# Mutating a minibinder against cofilin

A methionine on one of cofilin's helices lies at the centre of this binding site, with small hydrophobic residues and lysines around it. Cofilin, an actin-binding protein, is the target of a 68-residue minibinder that meets it with its second and third helices. All structures and outcomes here are computed predictions, with no binding measurements behind them.

Target sequence: MSSGVQPTQECLEKFQELKTGKKLTYVIYGLSEDKRSIVVLKASEDKDFDSFVAELPEKDCRWAVYDFEFTLPGGEGVRNKLCFIVWSPDDASVKNKMIFASSKEAIRRRLDGIHTEIQATDFSEITKDALFEKATRK

Starting binder: QSAFERARDFLLGVEREEGLSKAEWQRHMRMLMRLVDEVEEEGGQTEEQREEIRRLVQRFLRRFQRAQ

The two are predicted to dock like this:
Amino acid sequence: MSSGVQPTQECLEKFQELKTGKKLTYVIYGLSEDKRSIVVLKASEDKDFDSFVAELPEKDCRWAVYDFEFTLPGGEGVRNKLCFIVWSPDDASVKNKMIFASSKEAIRRRLDGIHTEIQATDFSEITKDALFEKATRK
Amino acid sequence: QSAFERARDFLLGVEREEGLSKAEWQRHMRMLMRLVDEVEEEGGQTEEQREEIRRLVQRFLRRFQRAQ
Repeated sequence: MSSGVQPTQECLEKFQELKTGKKLTYVIYGLSEDKRSIVVLKASEDKDFDSFVAELPEKDCRWAVYDFEFTLPGGEGVRNKLCFIVWSPDDASVKNKMIFASSKEAIRRRLDGIHTEIQATDFSEITKDALFEKATRK
Repeated sequence: QSAFERARDFLLGVEREEGLSKAEWQRHMRMLMRLVDEVEEEGGQTEEQREEIRRLVQRFLRRFQRAQ
């Protein structure tokens, strides 16, 4: 463990709830205030992607798992893929970005079944088109 | 040499290194955290200097993440 930071049990429980329960659309994680734990900051059933993006702060870092639903071209049906989102905005403090980067592996390795990862530093990088492109690539 | 100059030189030096192990990346991250603390304690950086450090740290972080 690079930073010694570990996810709480709730982080794992909410991920499992999202993955198997089919009610949650996304879970947002962050560093605890003392920077010693990774915690759940929000779990939501809201399917509106713009609402999810509005939850991402301009000046702080977040991880998220988003259950991305999309339709394949040519009427081949609806697919769902779990996307891991790494939000590390340019305006976040340098120290927070460093702790955040050091802590990613601690949570990422606990999230089995993630198909796609997006790292974003500004809102132009976190769009449905970006998720679709990553989700349909190998 | 100022804390800003030490941090800048450290980051530029790491950019010239290749083939770093995970352990070396972890040591570099710990050193960078110390250097950033020293920059904050010293203060007196210009806006241009703060932006330069921010950009260098962002480049460091991209490489660090790929190595993990």

Every mutation is in the binder. Each mutant is made from and compared with the running best, initially the starting design.

## M29Y+L32Y

M29 and L32, in helix 2, both rest against cofilin's M98. What is the expected effect of M29Y+L32Y?

Prediction: Much weaker binding. No reliable pose emerges. The tyrosines may be too bulky to fit around M98, though neither can be blamed individually.

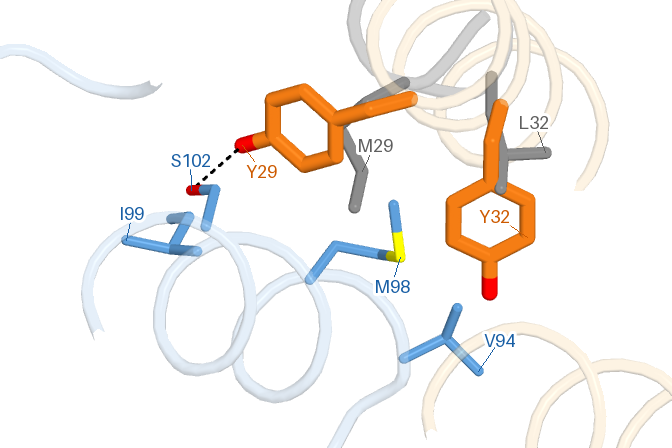
M29Y+L32Y near cofilin's V94, M98, I99 and S102, with old side chains gray, new ones orange and target residues blue. Throughout, dashed lines are the polar contacts of just the one model drawn; the discussion ignores those that don't recur across predictions.

## L32W

L32 lies against cofilin's M98. Would L32W bind more weakly or more strongly than the running best?

Prediction: Far more weakly, most likely. The binder cannot be placed with confidence, which suggests there is little room here for a large ring.

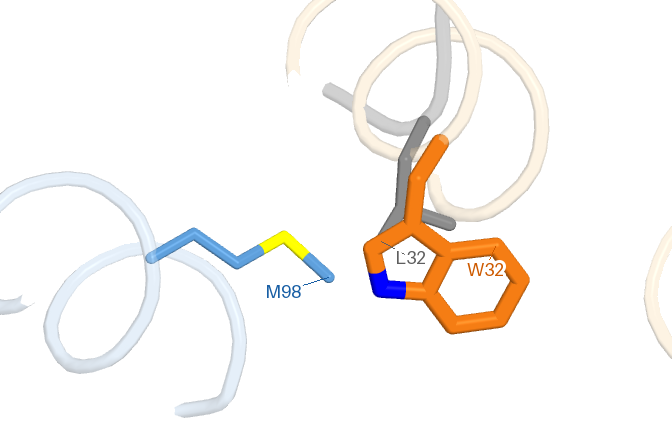
L32W beside cofilin's M98.

## R54K+L61Q

In helix 3, R54 grazes cofilin's D90, V94 and K97, while L61 sits against K97 and M98. Does R54K+L61Q strengthen binding?

Prediction: No, binding gets much weaker. The pose is uncertain. Losing leucine's hydrophobic packing is a plausible cause, but the pair does not isolate it.

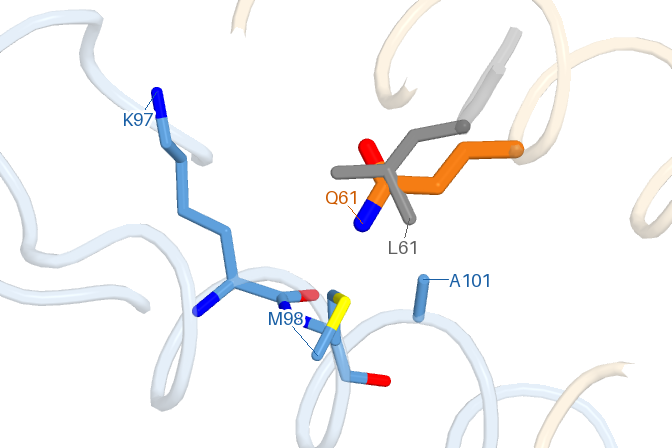
L61Q near cofilin's K97, M98 and A101.

## K22E

K22, in helix 2, has no lasting contact with cofilin. How is K22E expected to affect binding?

Prediction: Essentially no effect. Glutamate also finds no steady partner, which may be why the charge reversal is tolerated.

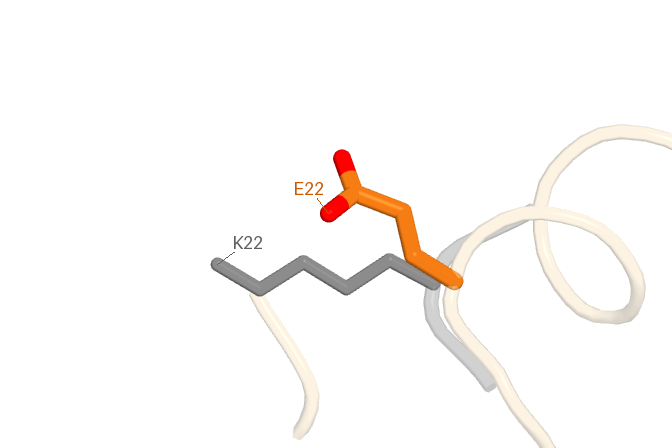
K22E, with the old binder overlaid on the new pose and no target residue near enough to draw.

## L61F

L61 nestles against cofilin's K97 and M98. Would binding be weaker or stronger with L61F?

Prediction: Much weaker, most likely. No dependable pose is found. Phenylalanine is also hydrophobic, so its size or shape is probably the problem.

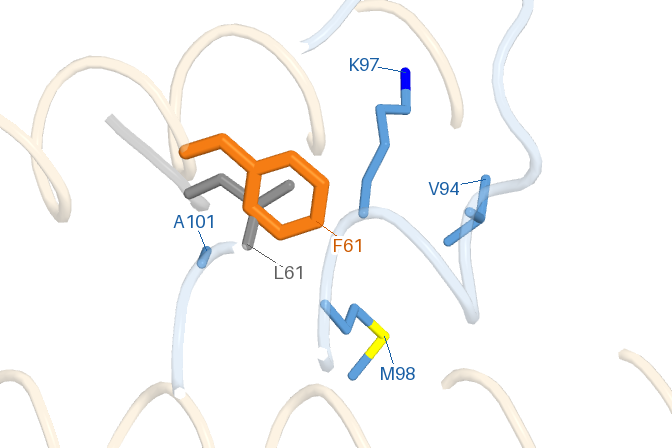
L61F among cofilin's V94, K97, M98 and A101.

## R54K+Q65L

R54 brushes cofilin's D90, V94 and K97, and Q65, further along helix 3, hydrogen-bonds to the target's Q119. Does R54K+Q65L strengthen binding?

Prediction: Yes, binding strengthens, and this becomes the running best. K54 hydrogen-bonds to cofilin's D90 backbone and forms a salt bridge with D91. L65 packs against the target's V86, A101 and K104, with backbone hydrogen bonds to K104 and Q119. Covering this nonpolar patch probably helps, although either mutation could contribute.

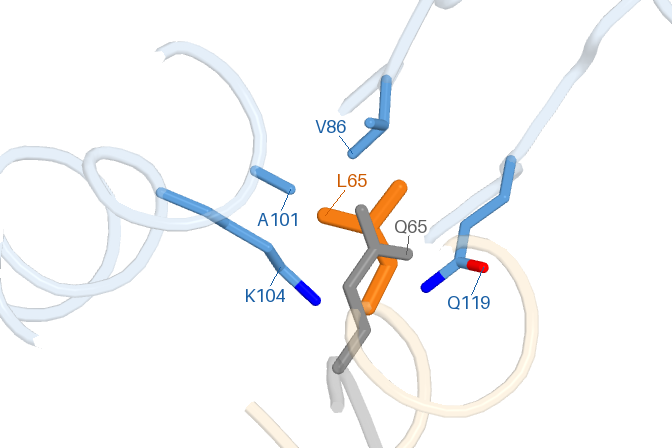
Q65L among cofilin's V86, A101, K104 and Q119.

## L61E+R62T

L61 contacts cofilin's K97 and M98. Its neighbour R62 hydrogen-bonds to the target's T121 and pairs with E125. What should L61E+R62T do to binding?

Prediction: It is expected to diminish binding. E61 gains a salt bridge to cofilin's K97 and a hydrogen bond to S88 but leaves M98, while T62 only skims Q119. The new polar contacts apparently cannot repay the losses.

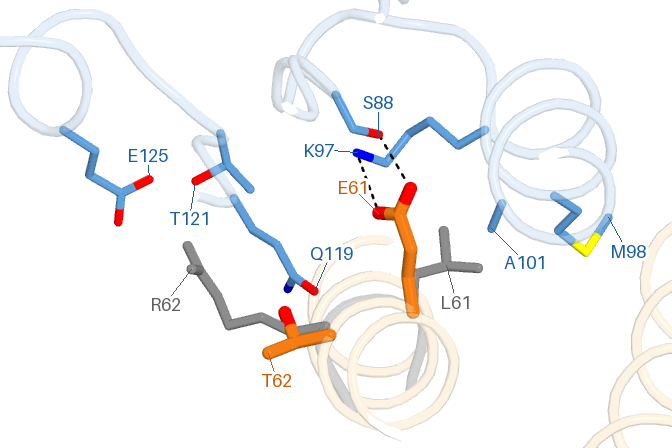
L61E+R62T near cofilin's S88, K97, M98, Q119, T121 and E125.

## Q58K+F64V

In helix 3, Q58 touches and hydrogen-bonds to cofilin's D90, and F64 covers A101 and S102. Would Q58K+F64V bind more weakly or more strongly?

Prediction: Probably neither; binding is roughly equal. K58 forms a salt bridge with cofilin's D90 and touches T121, while V64 scarcely reaches A101. Gains and losses may cancel.

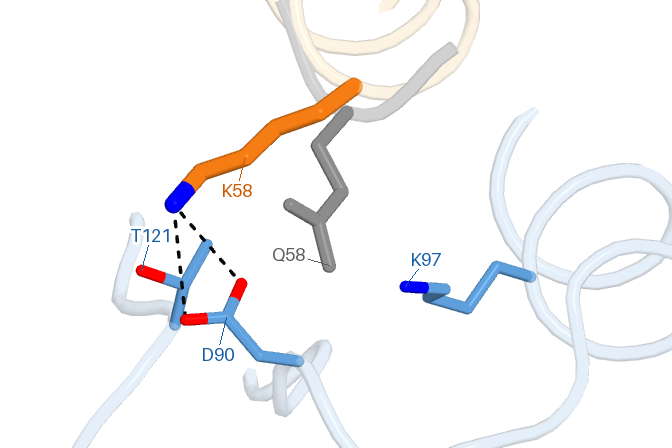
Q58K near cofilin's D90, K97 and T121.

## K22Q+L65K

K22 now grazes cofilin's E105, and L65 covers V86, A101 and K104. Does K22Q+L65K strengthen binding?

Prediction: No, binding gets weaker. Q22 has no steady contact, and K65 packs only against cofilin's Q119. A charged side chain probably suits the nonpolar patch poorly, though K22Q may contribute.

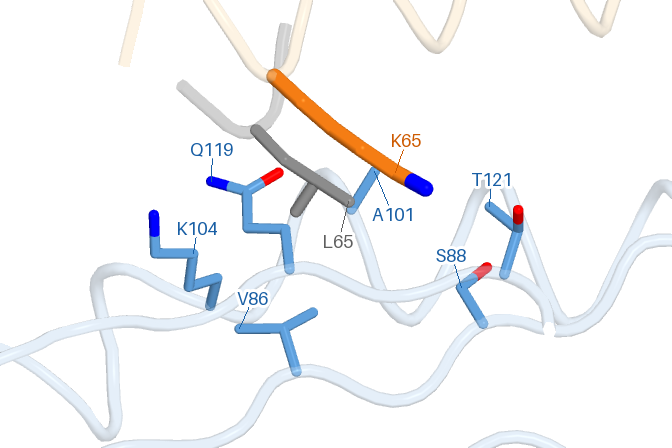
L65K near cofilin's V86, A101, K104 and Q119.

## Q58D

Q58 hydrogen-bonds to both the backbone and side chain of cofilin's D90. What effect is expected from Q58D?

Prediction: Enhanced binding, making this the running best. D58 forms a salt bridge with cofilin's K97. That attraction seems to outweigh the like charge of nearby D90 and the loss of the bridge between binder K54 and target D91.

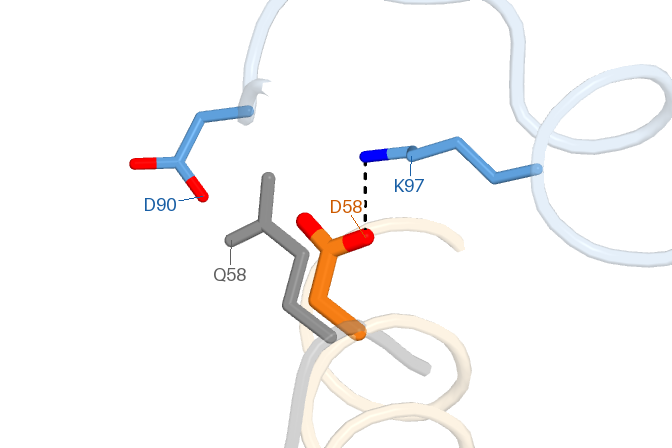
Q58D beside cofilin's D90 and K97.

## R66A

R66, near the end of helix 3, hardly touches cofilin's Q119. Would R66A make binding weaker or stronger?

Prediction: Stronger, most likely, and the mutation is carried forward. A66 is just as marginal, but binder L65 now packs against Q119, and the backbone hydrogen bond to Q119 shifts from L65 to R62. The helix may settle more snugly; alanine's own contacts do not explain the gain.

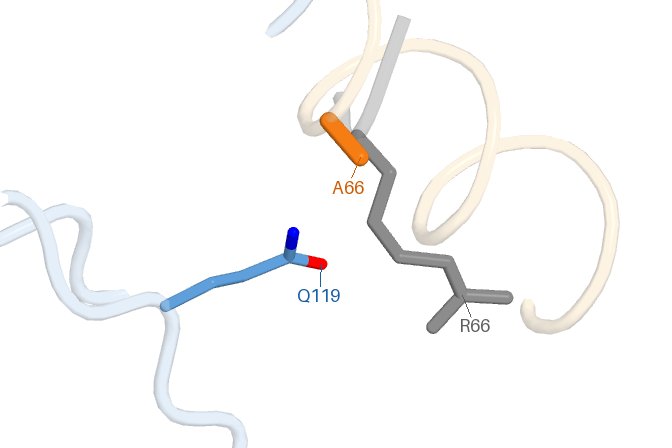
R66A beside cofilin's Q119.

## L61M

L61 still rests on cofilin's K97 and M98. Does L61M strengthen binding?

Prediction: No, binding gets far weaker. M61 keeps both partners, although the binder loses a hydrogen bond to cofilin's S2 and some packing on K95 and Q119. Leucine's branched shape may matter, but the contacts do not fully explain so large a drop.

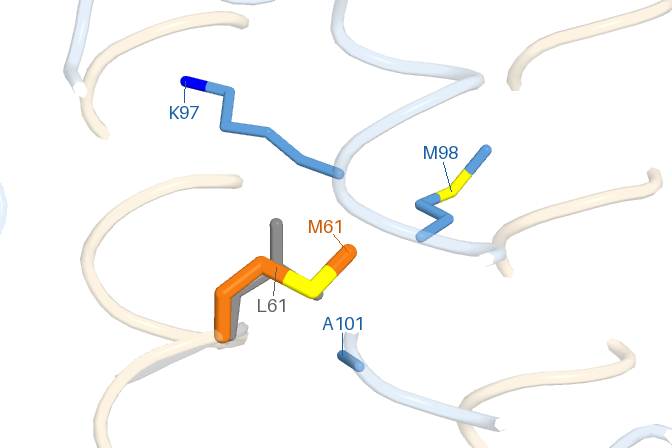
L61M near cofilin's K97, M98 and A101.

## R62E

R62 forms a salt bridge with cofilin's E125, a hydrogen bond to T121 and a backbone hydrogen bond to Q119. What is the expected effect of R62E?

Prediction: Diminished binding. E62 retains only the backbone bond. The likely cause is that an acid cannot replace arginine as a partner for the target's E125.

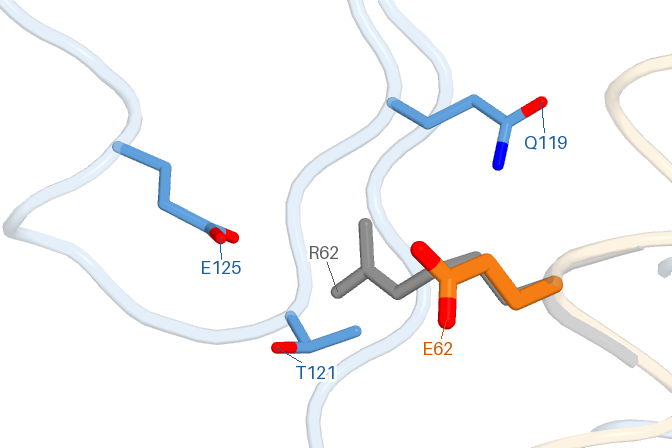
R62E near cofilin's Q119, T121 and E125.

## Q26A+K54R

Q26, in helix 2, touches and hydrogen-bonds to cofilin's S2. K54 bonds to the target's D90 backbone, close to the like-charged K97. Would Q26A+K54R bind more weakly or more strongly?

Prediction: Probably about equally. A26 loses hold of cofilin's S2, and R54 leans on V94 instead. The lost hydrogen bonds may be minor, or new packing may offset them.

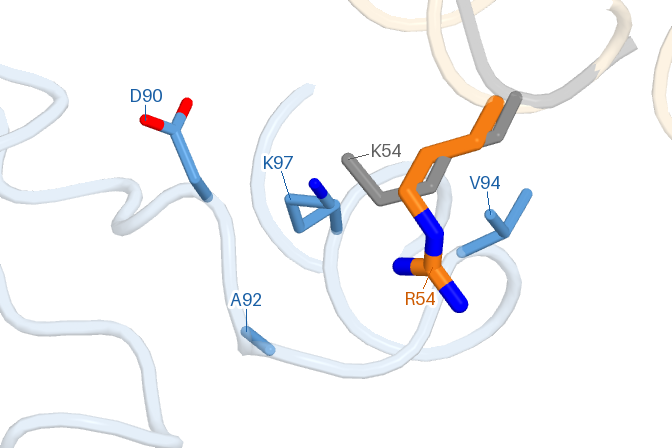
K54R near cofilin's D90, A92, V94 and K97.

## D37Y+A66N

D37, in helix 2, forms a salt bridge with cofilin's K95, while A66 just reaches Q119. Does D37Y+A66N strengthen binding?

Prediction: No, binding weakens. N66 hydrogen-bonds to cofilin's Q119, but Y37 finds no steady partner, and contacts with the target's S2 disappear. The lost salt bridge is a plausible cause, though a larger residue at 66 may also cost something.

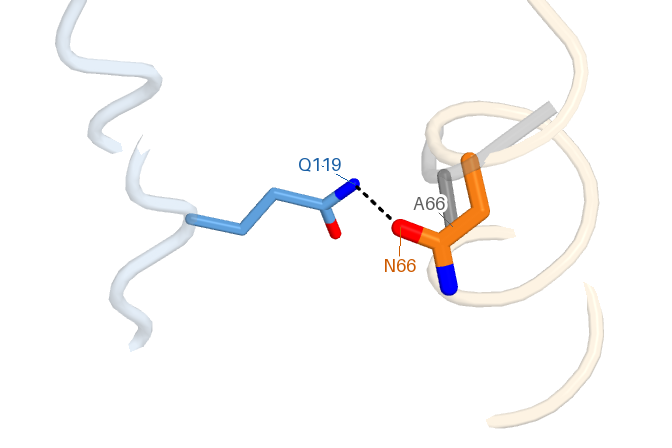
A66N beside cofilin's Q119.

## E48A

E48, early in helix 3, makes no persistent contact with cofilin. How should E48A affect binding?

Prediction: No appreciable effect, so the running best stands. A48 also stays clear of the target, which probably explains the tolerance.

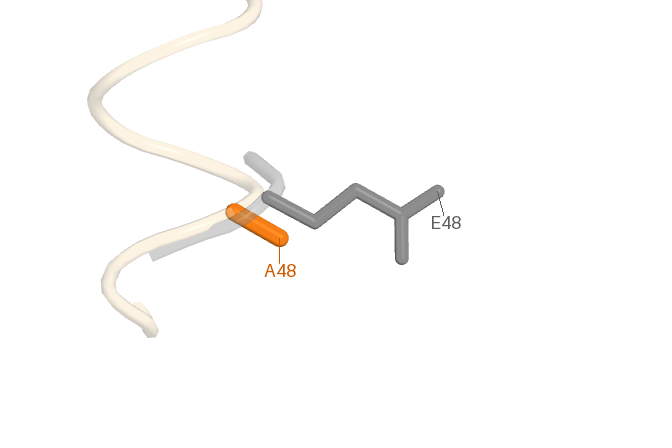
E48A, with no target residue close enough to draw.

## The best design

The best design carries R54K+Q58D+Q65L+R66A. It is predicted to bind far better than the start, with a confidently modelled interface.

Final binder: QSAFERARDFLLGVEREEGLSKAEWQRHMRMLMRLVDEVEEEGGQTEEQREEIKRLVDRFLRRFLAAQ

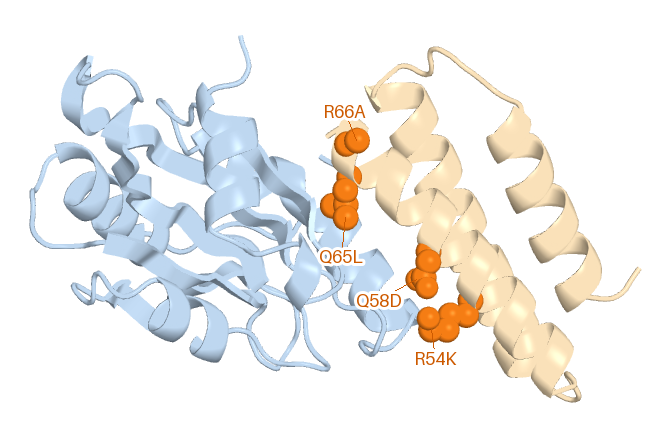
The final complex, with cofilin pale blue, the binder pale orange and side chains that differ from the start as orange spheres.

## What cofilin wants from a binder

The predictions favor a closely fitted hydrophobic centre, with binder M29, L32, M33, V36 and L61 around cofilin's M98. Beside it, they favor leucine at 65 against the target's V86 and A101, and a small alanine at 66.

Around the rim, the favored design matches charges: binder D37 and E40 with target K95, binder D58 with target K97, and binder R62 with target E125. Binder positions 22, 26, 48 and 54 appear more forgiving, although K22 pairs with cofilin's E105 in the final model.

The predictions disfavor large aromatics at binder position 32 and an acid at 62. Paired mutations also argue, less firmly, against lysine at 65 and tyrosine at 29 or 37. Above all, the predictions favor keeping L61: every mutant that replaces it fares worse, even when the replacement is hydrophobic.